# Designing a minibinder against a WRKY domain

The starting design is a 70-residue minibinder modelled against a WRKY domain-containing protein from Pentapetalae.

Target: MASSSDLGEIINAPAPELKEQRIILKTKSEVDVLDDGYKWRKYGKKMVKSSPYPRNYYKCSAYGCPVKKRVERDRDDPAYVITTYDGIHTHSVPT

Starting design: QKKYRNAFTGFLTGKSKEEYEEAKKQARENVAEVLKGDPDMSVDEAVNDMFEDVTEENFEEVLFEIFKPQ

Co-folded model of the target and the binder:
Amino acid sequence: MASSSDLGEIINAPAPELKEQRIILKTKSEVDVLDDGYKWRKYGKKMVKSSPYPRNYYKCSAYGCPVKKRVERDRDDPAYVITTYDGIHTHSVPT
Amino acid sequence: QKKYRNAFTGFLTGKSKEEYEEAKKQARENVAEVLKGDPDMSVDEAVNDMFEDVTEENFEEVLFEIFKPQ
């Protein structure tokens, strides 16, 4: 069953400056990376020896778009995926 | 797909804060060099993102894989 707000609760971080925005979503999901309609290119993966859950780093594939996202499972509650968006898209969702 | 491993893992146990900062600087430069080939990437921002929570306390536990653009 899906909620109207991305299958979970939305946790926003305070915005430090006008041009930069960080949005944190905590979504219950069996799928590790949620489809948000945008195109992404993976550029990094960070692993910590003591954790089984890596953090994956993506950049929006749209030319000139500054948005990056990080995706990882919540160590405290692995049923949930934590997705962190940095930046604001310069375009609409691709068609 | 190109992979970079965190070069200061295992090297800095028992070292000074000064030695940690130099190793961290070198690791950041190595990751940046791998990412430079991406024409649509702000390399400085990407490196800053990946190193955001790397600290003197955890750096020996951290491993990166960095993926070159296709």

The binder's second strand and the loop before it pair backbone to backbone with target Y43, K45, M47 and K49. Helix 2 rests on target Y43 and Y57, while acidic side chains meet the surrounding lysines and arginines. All structures and binding effects here are computed, not measured.

Replacements are always in the binder. Each mutant is built on, and compared with, the best design so far, which I call the reference.

## The acidic loops and the paired strand

D38N+E52Y+L63I changes a salt bridge to target R41 (D38), bridges to target R22 and R70 (E52), and a residue paired with the backbone of target M47 (L63). Its predicted affinity comes out far behind the reference. The model cannot place it reliably; lost charge is a plausible cause, but the replacements can't be separated here.

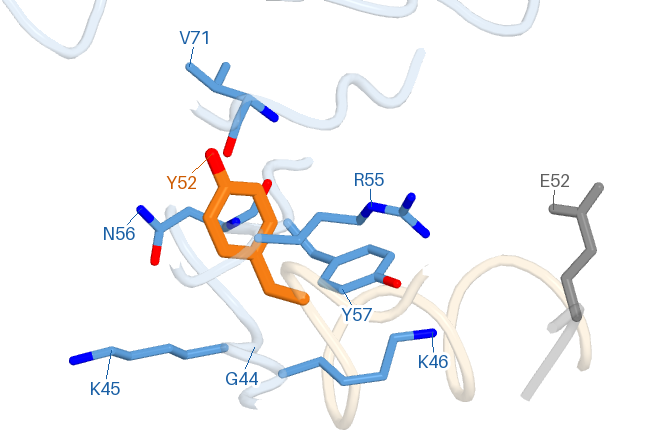
E52Y overlaid on the reference pose near target K46, R55 and Y57, with the old side chain gray, the new one orange and target residues blue. Only one of the repeated predictions is pictured each time, with dashes for its possible hydrogen bonds; the text goes by what most predictions agree on, which may be fewer bonds.

In D53W+F64Y+E65N, the original D53 bridges to target K46 and R55, F64 lies against that same lysine, and E65 pairs with target K45. According to the prediction, this variant binds much worse than the reference. No dependable pose emerges, perhaps because so much changes around target K46.

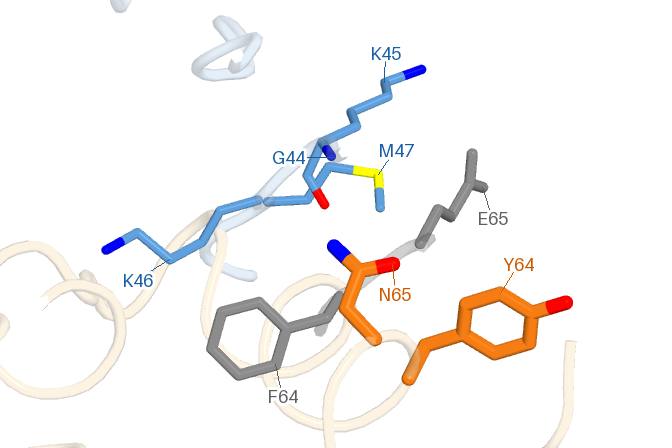
E65N and F64Y overlaid on the reference pose beside target K45, K46 and M47.

E45K+E52F+E65Y replaces glutamates that contact target K68, R22 and R70, and K45, respectively. Honestly, it looks like a big step backward in predicted binding. Its placement is uncertain, and I suspect that a more positive binder suits this basic surface poorly.

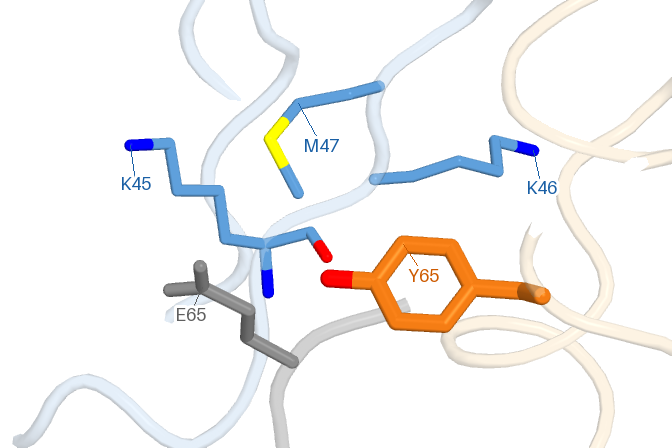
E65Y overlaid on the reference pose near target K45, K46 and M47.

D38N alone puts an amide where a carboxylate bridges to target R41. Set against the reference, its computed affinity falls far short, and no clear binding mode remains. Asparagine keeps the size but drops the charge, so the salt bridge probably matters. This replacement could account for the first mutant's result by itself.

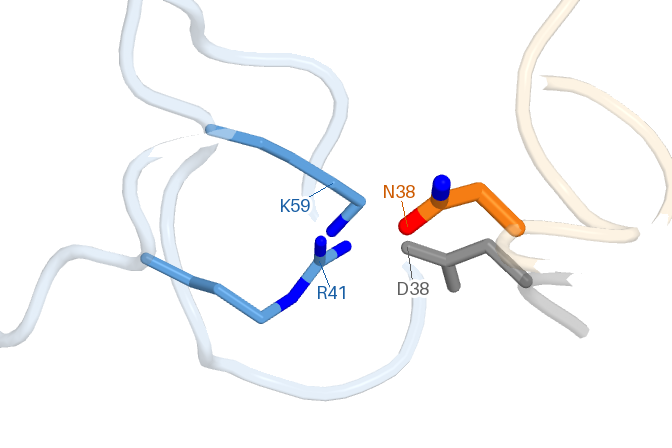
D38N overlaid on the reference pose near target R41 and K59.

## Helix 2 and the following loop

E45P+D49N+F64R alters both acids bridging to target K68, along with the ring against target K46. D49 also touches target Y57 and sits near the like charge of target D86. The prediction has this variant binding far worse, with no trustworthy pose. Proline in a helix, lost acids and arginine beside lysine are all suspects.

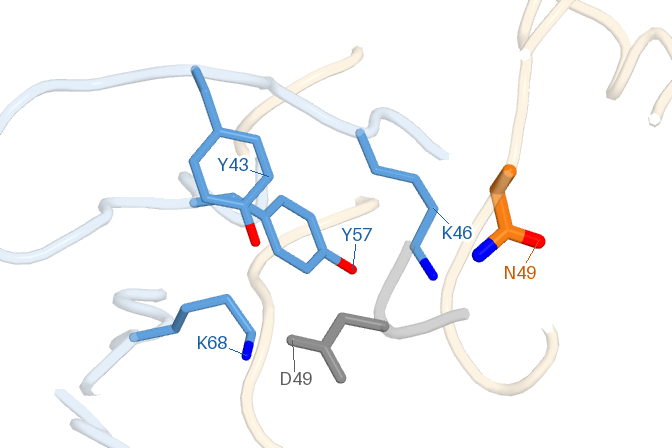
D49N overlaid on the reference pose among target Y43, K46, Y57 and K68.

D53N neutralizes the aspartate bridging to target K46 and R55. Frankly, the modelled binding looks like a major setback. The complex is no longer well defined, which suggests that an amide's hydrogen bonds cannot substitute for the charge.

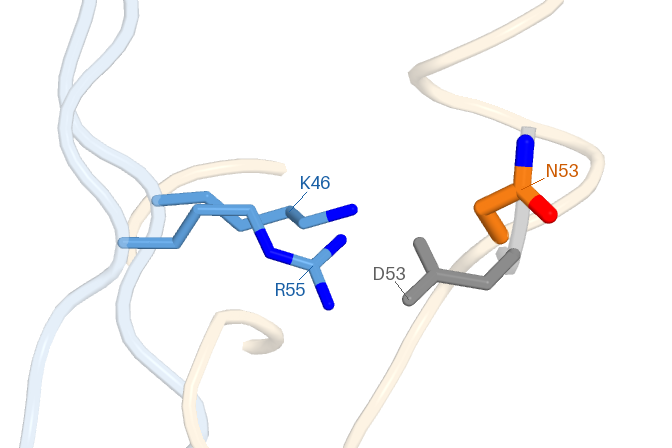
D53N overlaid on the reference pose beside target K46 and R55.

## Side chains along strand 2

F64Y adds a hydroxyl to the ring resting on target K46. Its predicted affinity lands well behind the reference, and the model finds no convincing arrangement. The site may lack room for the hydroxyl, though the contacts don't establish that.

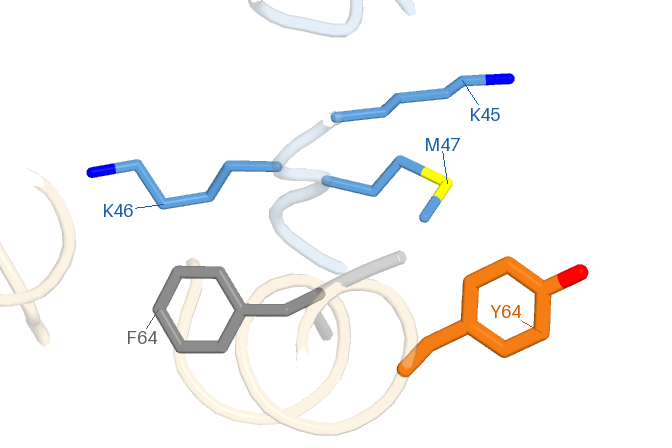
F64Y overlaid on the reference pose near target K45, K46 and M47.

F64A trims the same ring on target K46 to a methyl group. The variant is predicted to bind much more weakly, again without a settled pose. A lysine's hydrocarbon stem makes a useful packing surface, and alanine is probably too short to cover it.

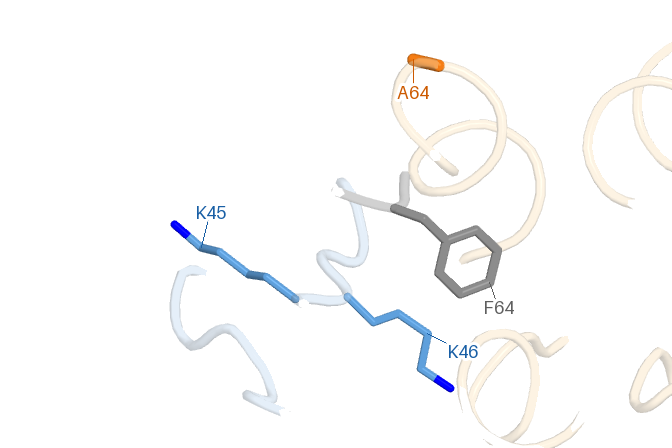
F64A overlaid on the reference pose beside target K45 and K46.

L63Q puts a polar side chain on the residue whose backbone pairs with target M47. Honestly, this one looks like an improvement in predicted binding, and it becomes the reference. Q63 keeps the same hydrogen bond, so the contacts don't explain the gain. Glutamine may simply suit a partly exposed strand position.

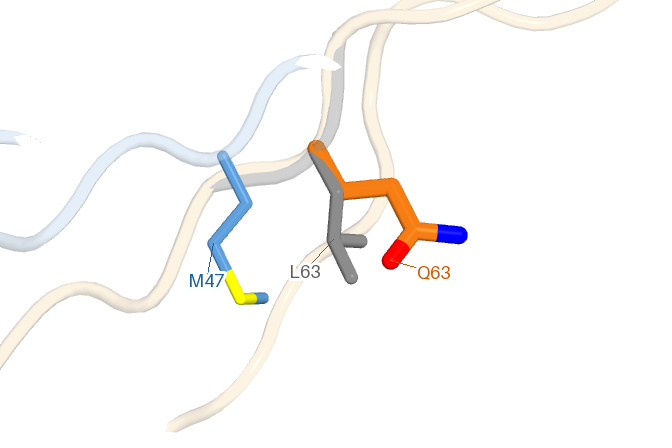
L63Q beside target M47.

## The loop at binder position 40

D40E lengthens an acid whose backbone, in the new reference, hydrogen-bonds to target K59. The computed affinity comes out behind. E40 rests against target Y63 and the bond to the lysine is gone, so the extra methylene may shift the loop.

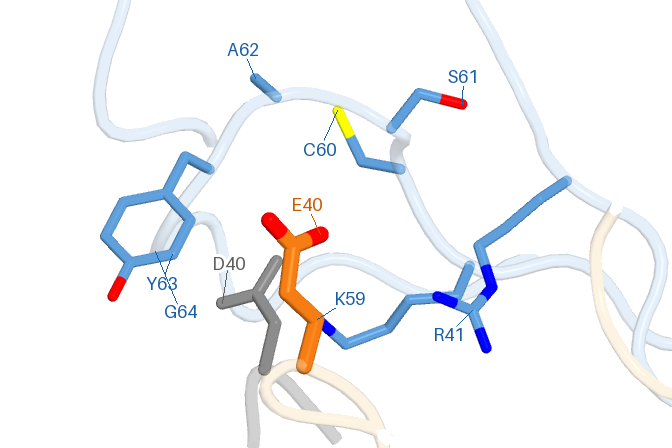
D40E near target R41, K59 and Y63.

D40Q both lengthens and neutralizes that residue beside target K59. According to the prediction, it binds worse than the reference. Q40 keeps the backbone bond and adds one to the backbone of target S61, while binder E45 gains a salt bridge to target K59. Those contacts don't explain the decline, but both longer side chains lose, hinting that aspartate's compactness matters.

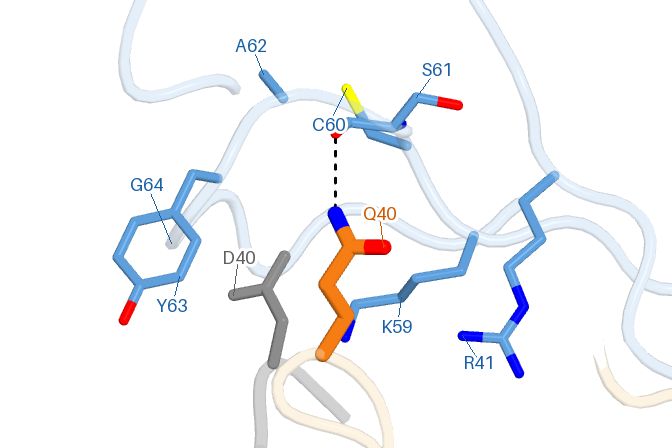
D40Q near target K59, S61 and Y63.

D40Q+E61D+I66R combines that replacement beside target K59 with changes to E61, which pairs with target K49, and I66, which only grazes target Y43 and G44. The modelled binding looks like a long step backward. Q40 moves to target G64 and C65, D61 adds a salt bridge to target K49, and R66 finds no lasting partner. Binder V34, M41 and E65 gain contacts, but binder F67 loses its backbone bond to target Y43. Weakened strand pairing may outweigh the additions.

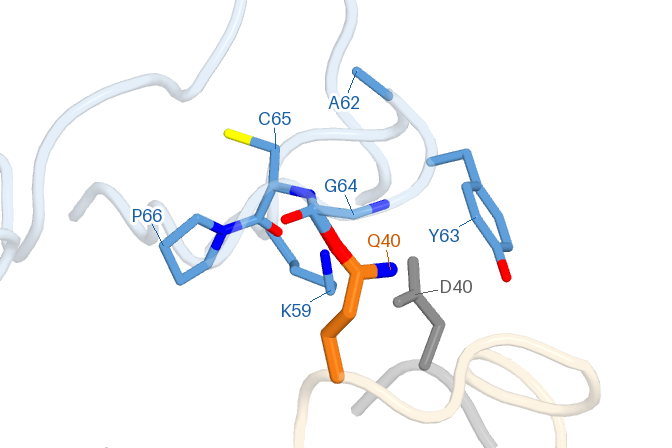
D40Q in the triple mutant, near target K59, G64 and C65.

## Around target K45 and K46

F64W enlarges the ring lying against target K46. Its predicted affinity trails the reference by a wide margin. W64 still touches the lysine, so the contacts offer no explanation. With tyrosine and alanine also losing, I infer a close fit to phenylalanine.

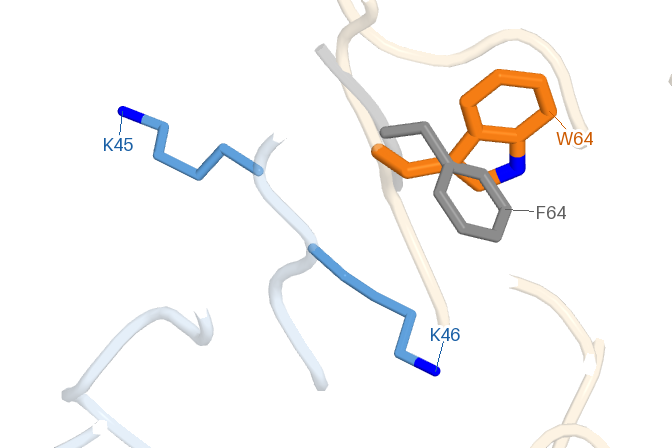
F64W beside target K45 and K46.

In M50V+D53V+F67L, the original M50 touches target Y57 and bonds through its backbone to target K46, while D53 has no persistent contact in this reference. F67 covers target K42, Y43 and G44 and pairs with the tyrosine's backbone. The prediction is for much worse binding, with no reliable placement. Reduced packing and lost charge could both contribute.

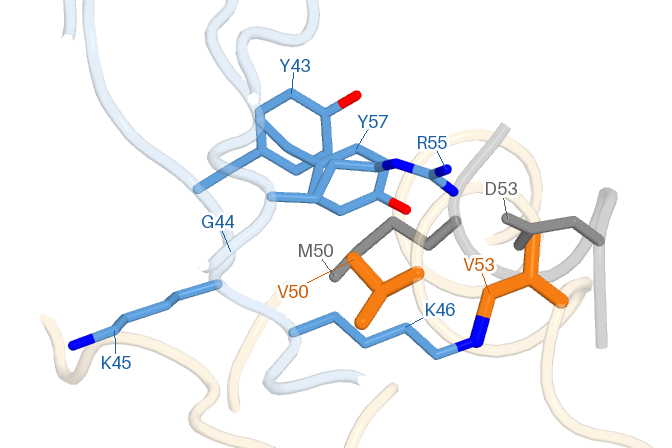
M50V and D53V near target K46, R55 and Y57.

V31I+V54L+E65Q enlarges two valines with no regular target contact, in helix 1 and a loop, and neutralizes the glutamate paired with target K45. This mutant looks like a step forward in predicted binding and becomes the reference, with L63Q retained. I31 and L54 still make no lasting contact, while Q65 keeps the pairing and lies against target K45. Binder E60 gains a hydrogen bond to target S50, and binder E61 a salt bridge to target K49. Better internal packing or a better-seated strand could be responsible, but no single replacement can take the credit.

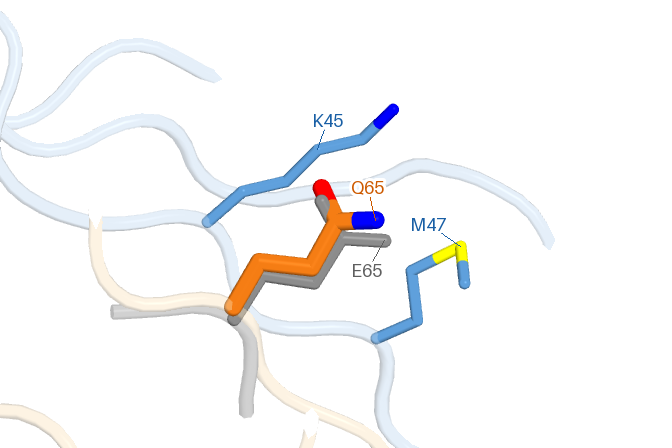
E65Q beside target K45 and M47.

D53Q lengthens and neutralizes an aspartate that now bridges to target R55. Its computed affinity comes out far behind. Q53 merely brushes target K42 and binder L35 meets target Y43, suggesting a shifted pose. As with asparagine, the missing charge is the likely cause.

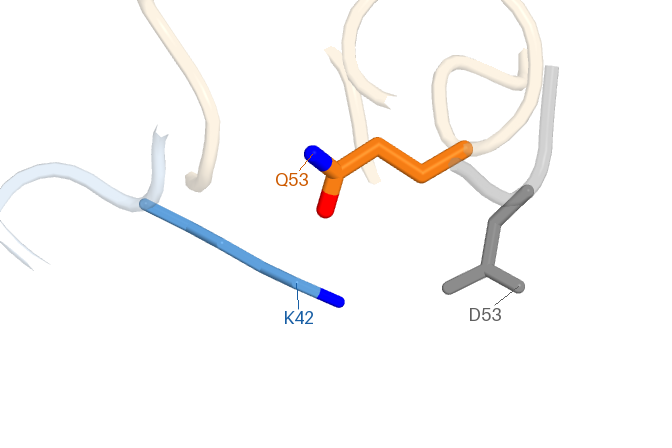
D53Q near target K42, with the old binder overlaid on the new pose.

## The strand's end and nearby contacts

F67I replaces the ring that spans target K42 through K45, on a residue paired with target Y43. According to the prediction, it binds far worse, and its position is unresolved. A branched side chain probably cannot match a flat ring over target G44, where the absent side chain leaves room.

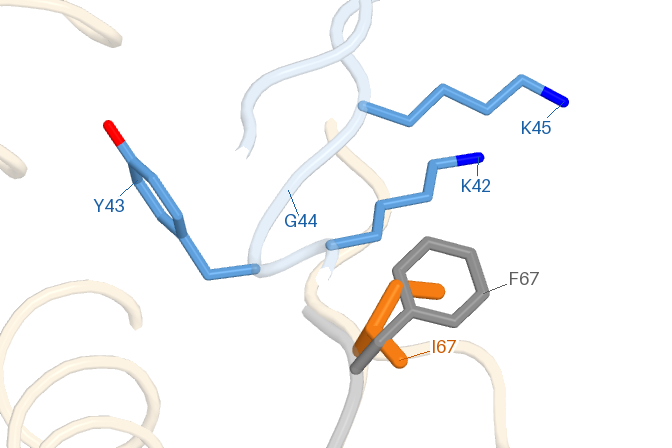
F67I beside target K42, Y43, G44 and K45.

D40K+E60Y+F67L changes that ring too, plus D40, now only skimming target R41 and K59, and E60, which contacts target V48 and S50. Honestly, predicted binding looks much poorer. No credible pose appears; losing the ring and adding positive charge are both reasonable explanations.

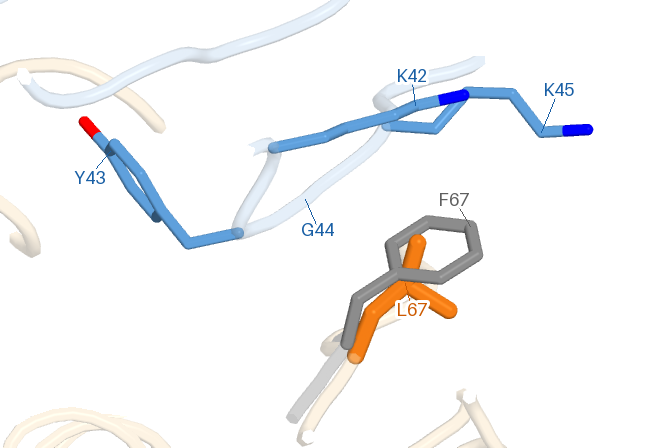
F67L beside target K42, Y43, G44 and K45.

K2Y+D38Q+M50W alters a hydrogen bond to the backbone of target W40 (K2), the bridge to target R41 (D38), and contacts with target K46 and Y57 (M50). Its predicted affinity ends up far below the reference. Y2 loses its hold and Q38 hardly reaches the arginine. W50 keeps the backbone bond but packs against target G44 and K46 instead of Y57, and binder F64 loses its contact with that lysine. Tryptophan may crowd out the phenylalanine, although the lost salt bridge could matter just as much.

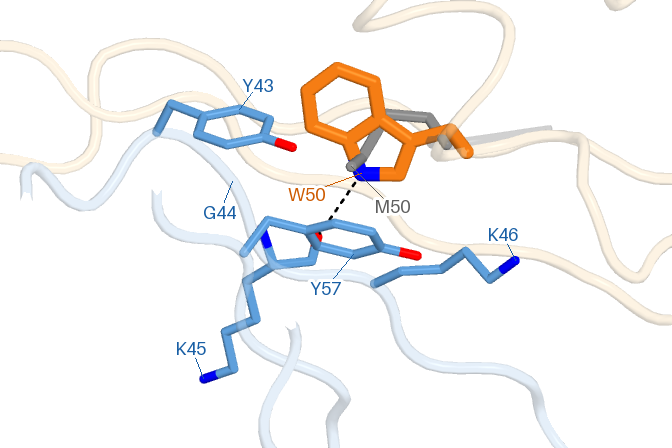
M50W among target G44, K46 and Y57.

## What the target wants

The best design is V31I+V54L+L63Q+E65Q, predicted to bind far better than the start, with a confidently modelled interface.

Final design: QKKYRNAFTGFLTGKSKEEYEEAKKQARENIAEVLKGDPDMSVDEAVNDMFEDLTEENFEEVQFQIFKPQ

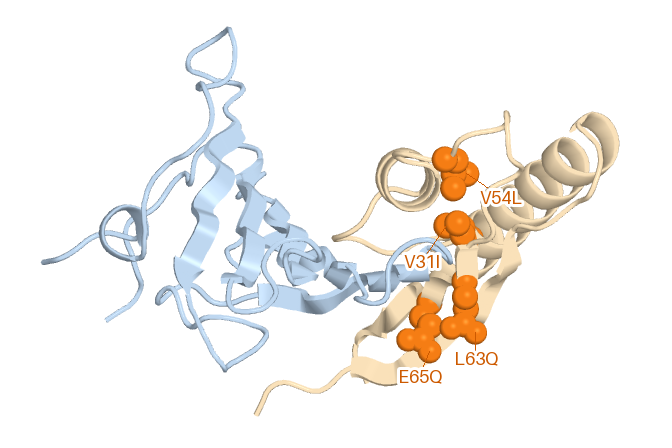
The final complex, with the target pale blue, the binder pale orange and side chains that differ from the start as orange spheres.

The predictions favor a binder that extends the target's sheet, pairing binder positions 61, 63, 65 and 67 with target K49, M47, K45 and Y43. Glutamine is favored over leucine at 63 and accepted at 65, where it arrived together with I31 and L54. Phenylalanine is preferred at 64, against target K46, and at 67, across target K42 through K45.

Around the strand, the predictions favor aspartates at binder 38 and 53, facing target R41 and R55, and a short acid at 40. Binder M41 and M50 cover the target's tyrosines, and binder E52, E60 and E61 add polar contacts, though none of these is tested alone.

The changes to avoid are neutralizing binder D38 or D53, lengthening D40, and replacing either of those phenylalanines, even with a close relative.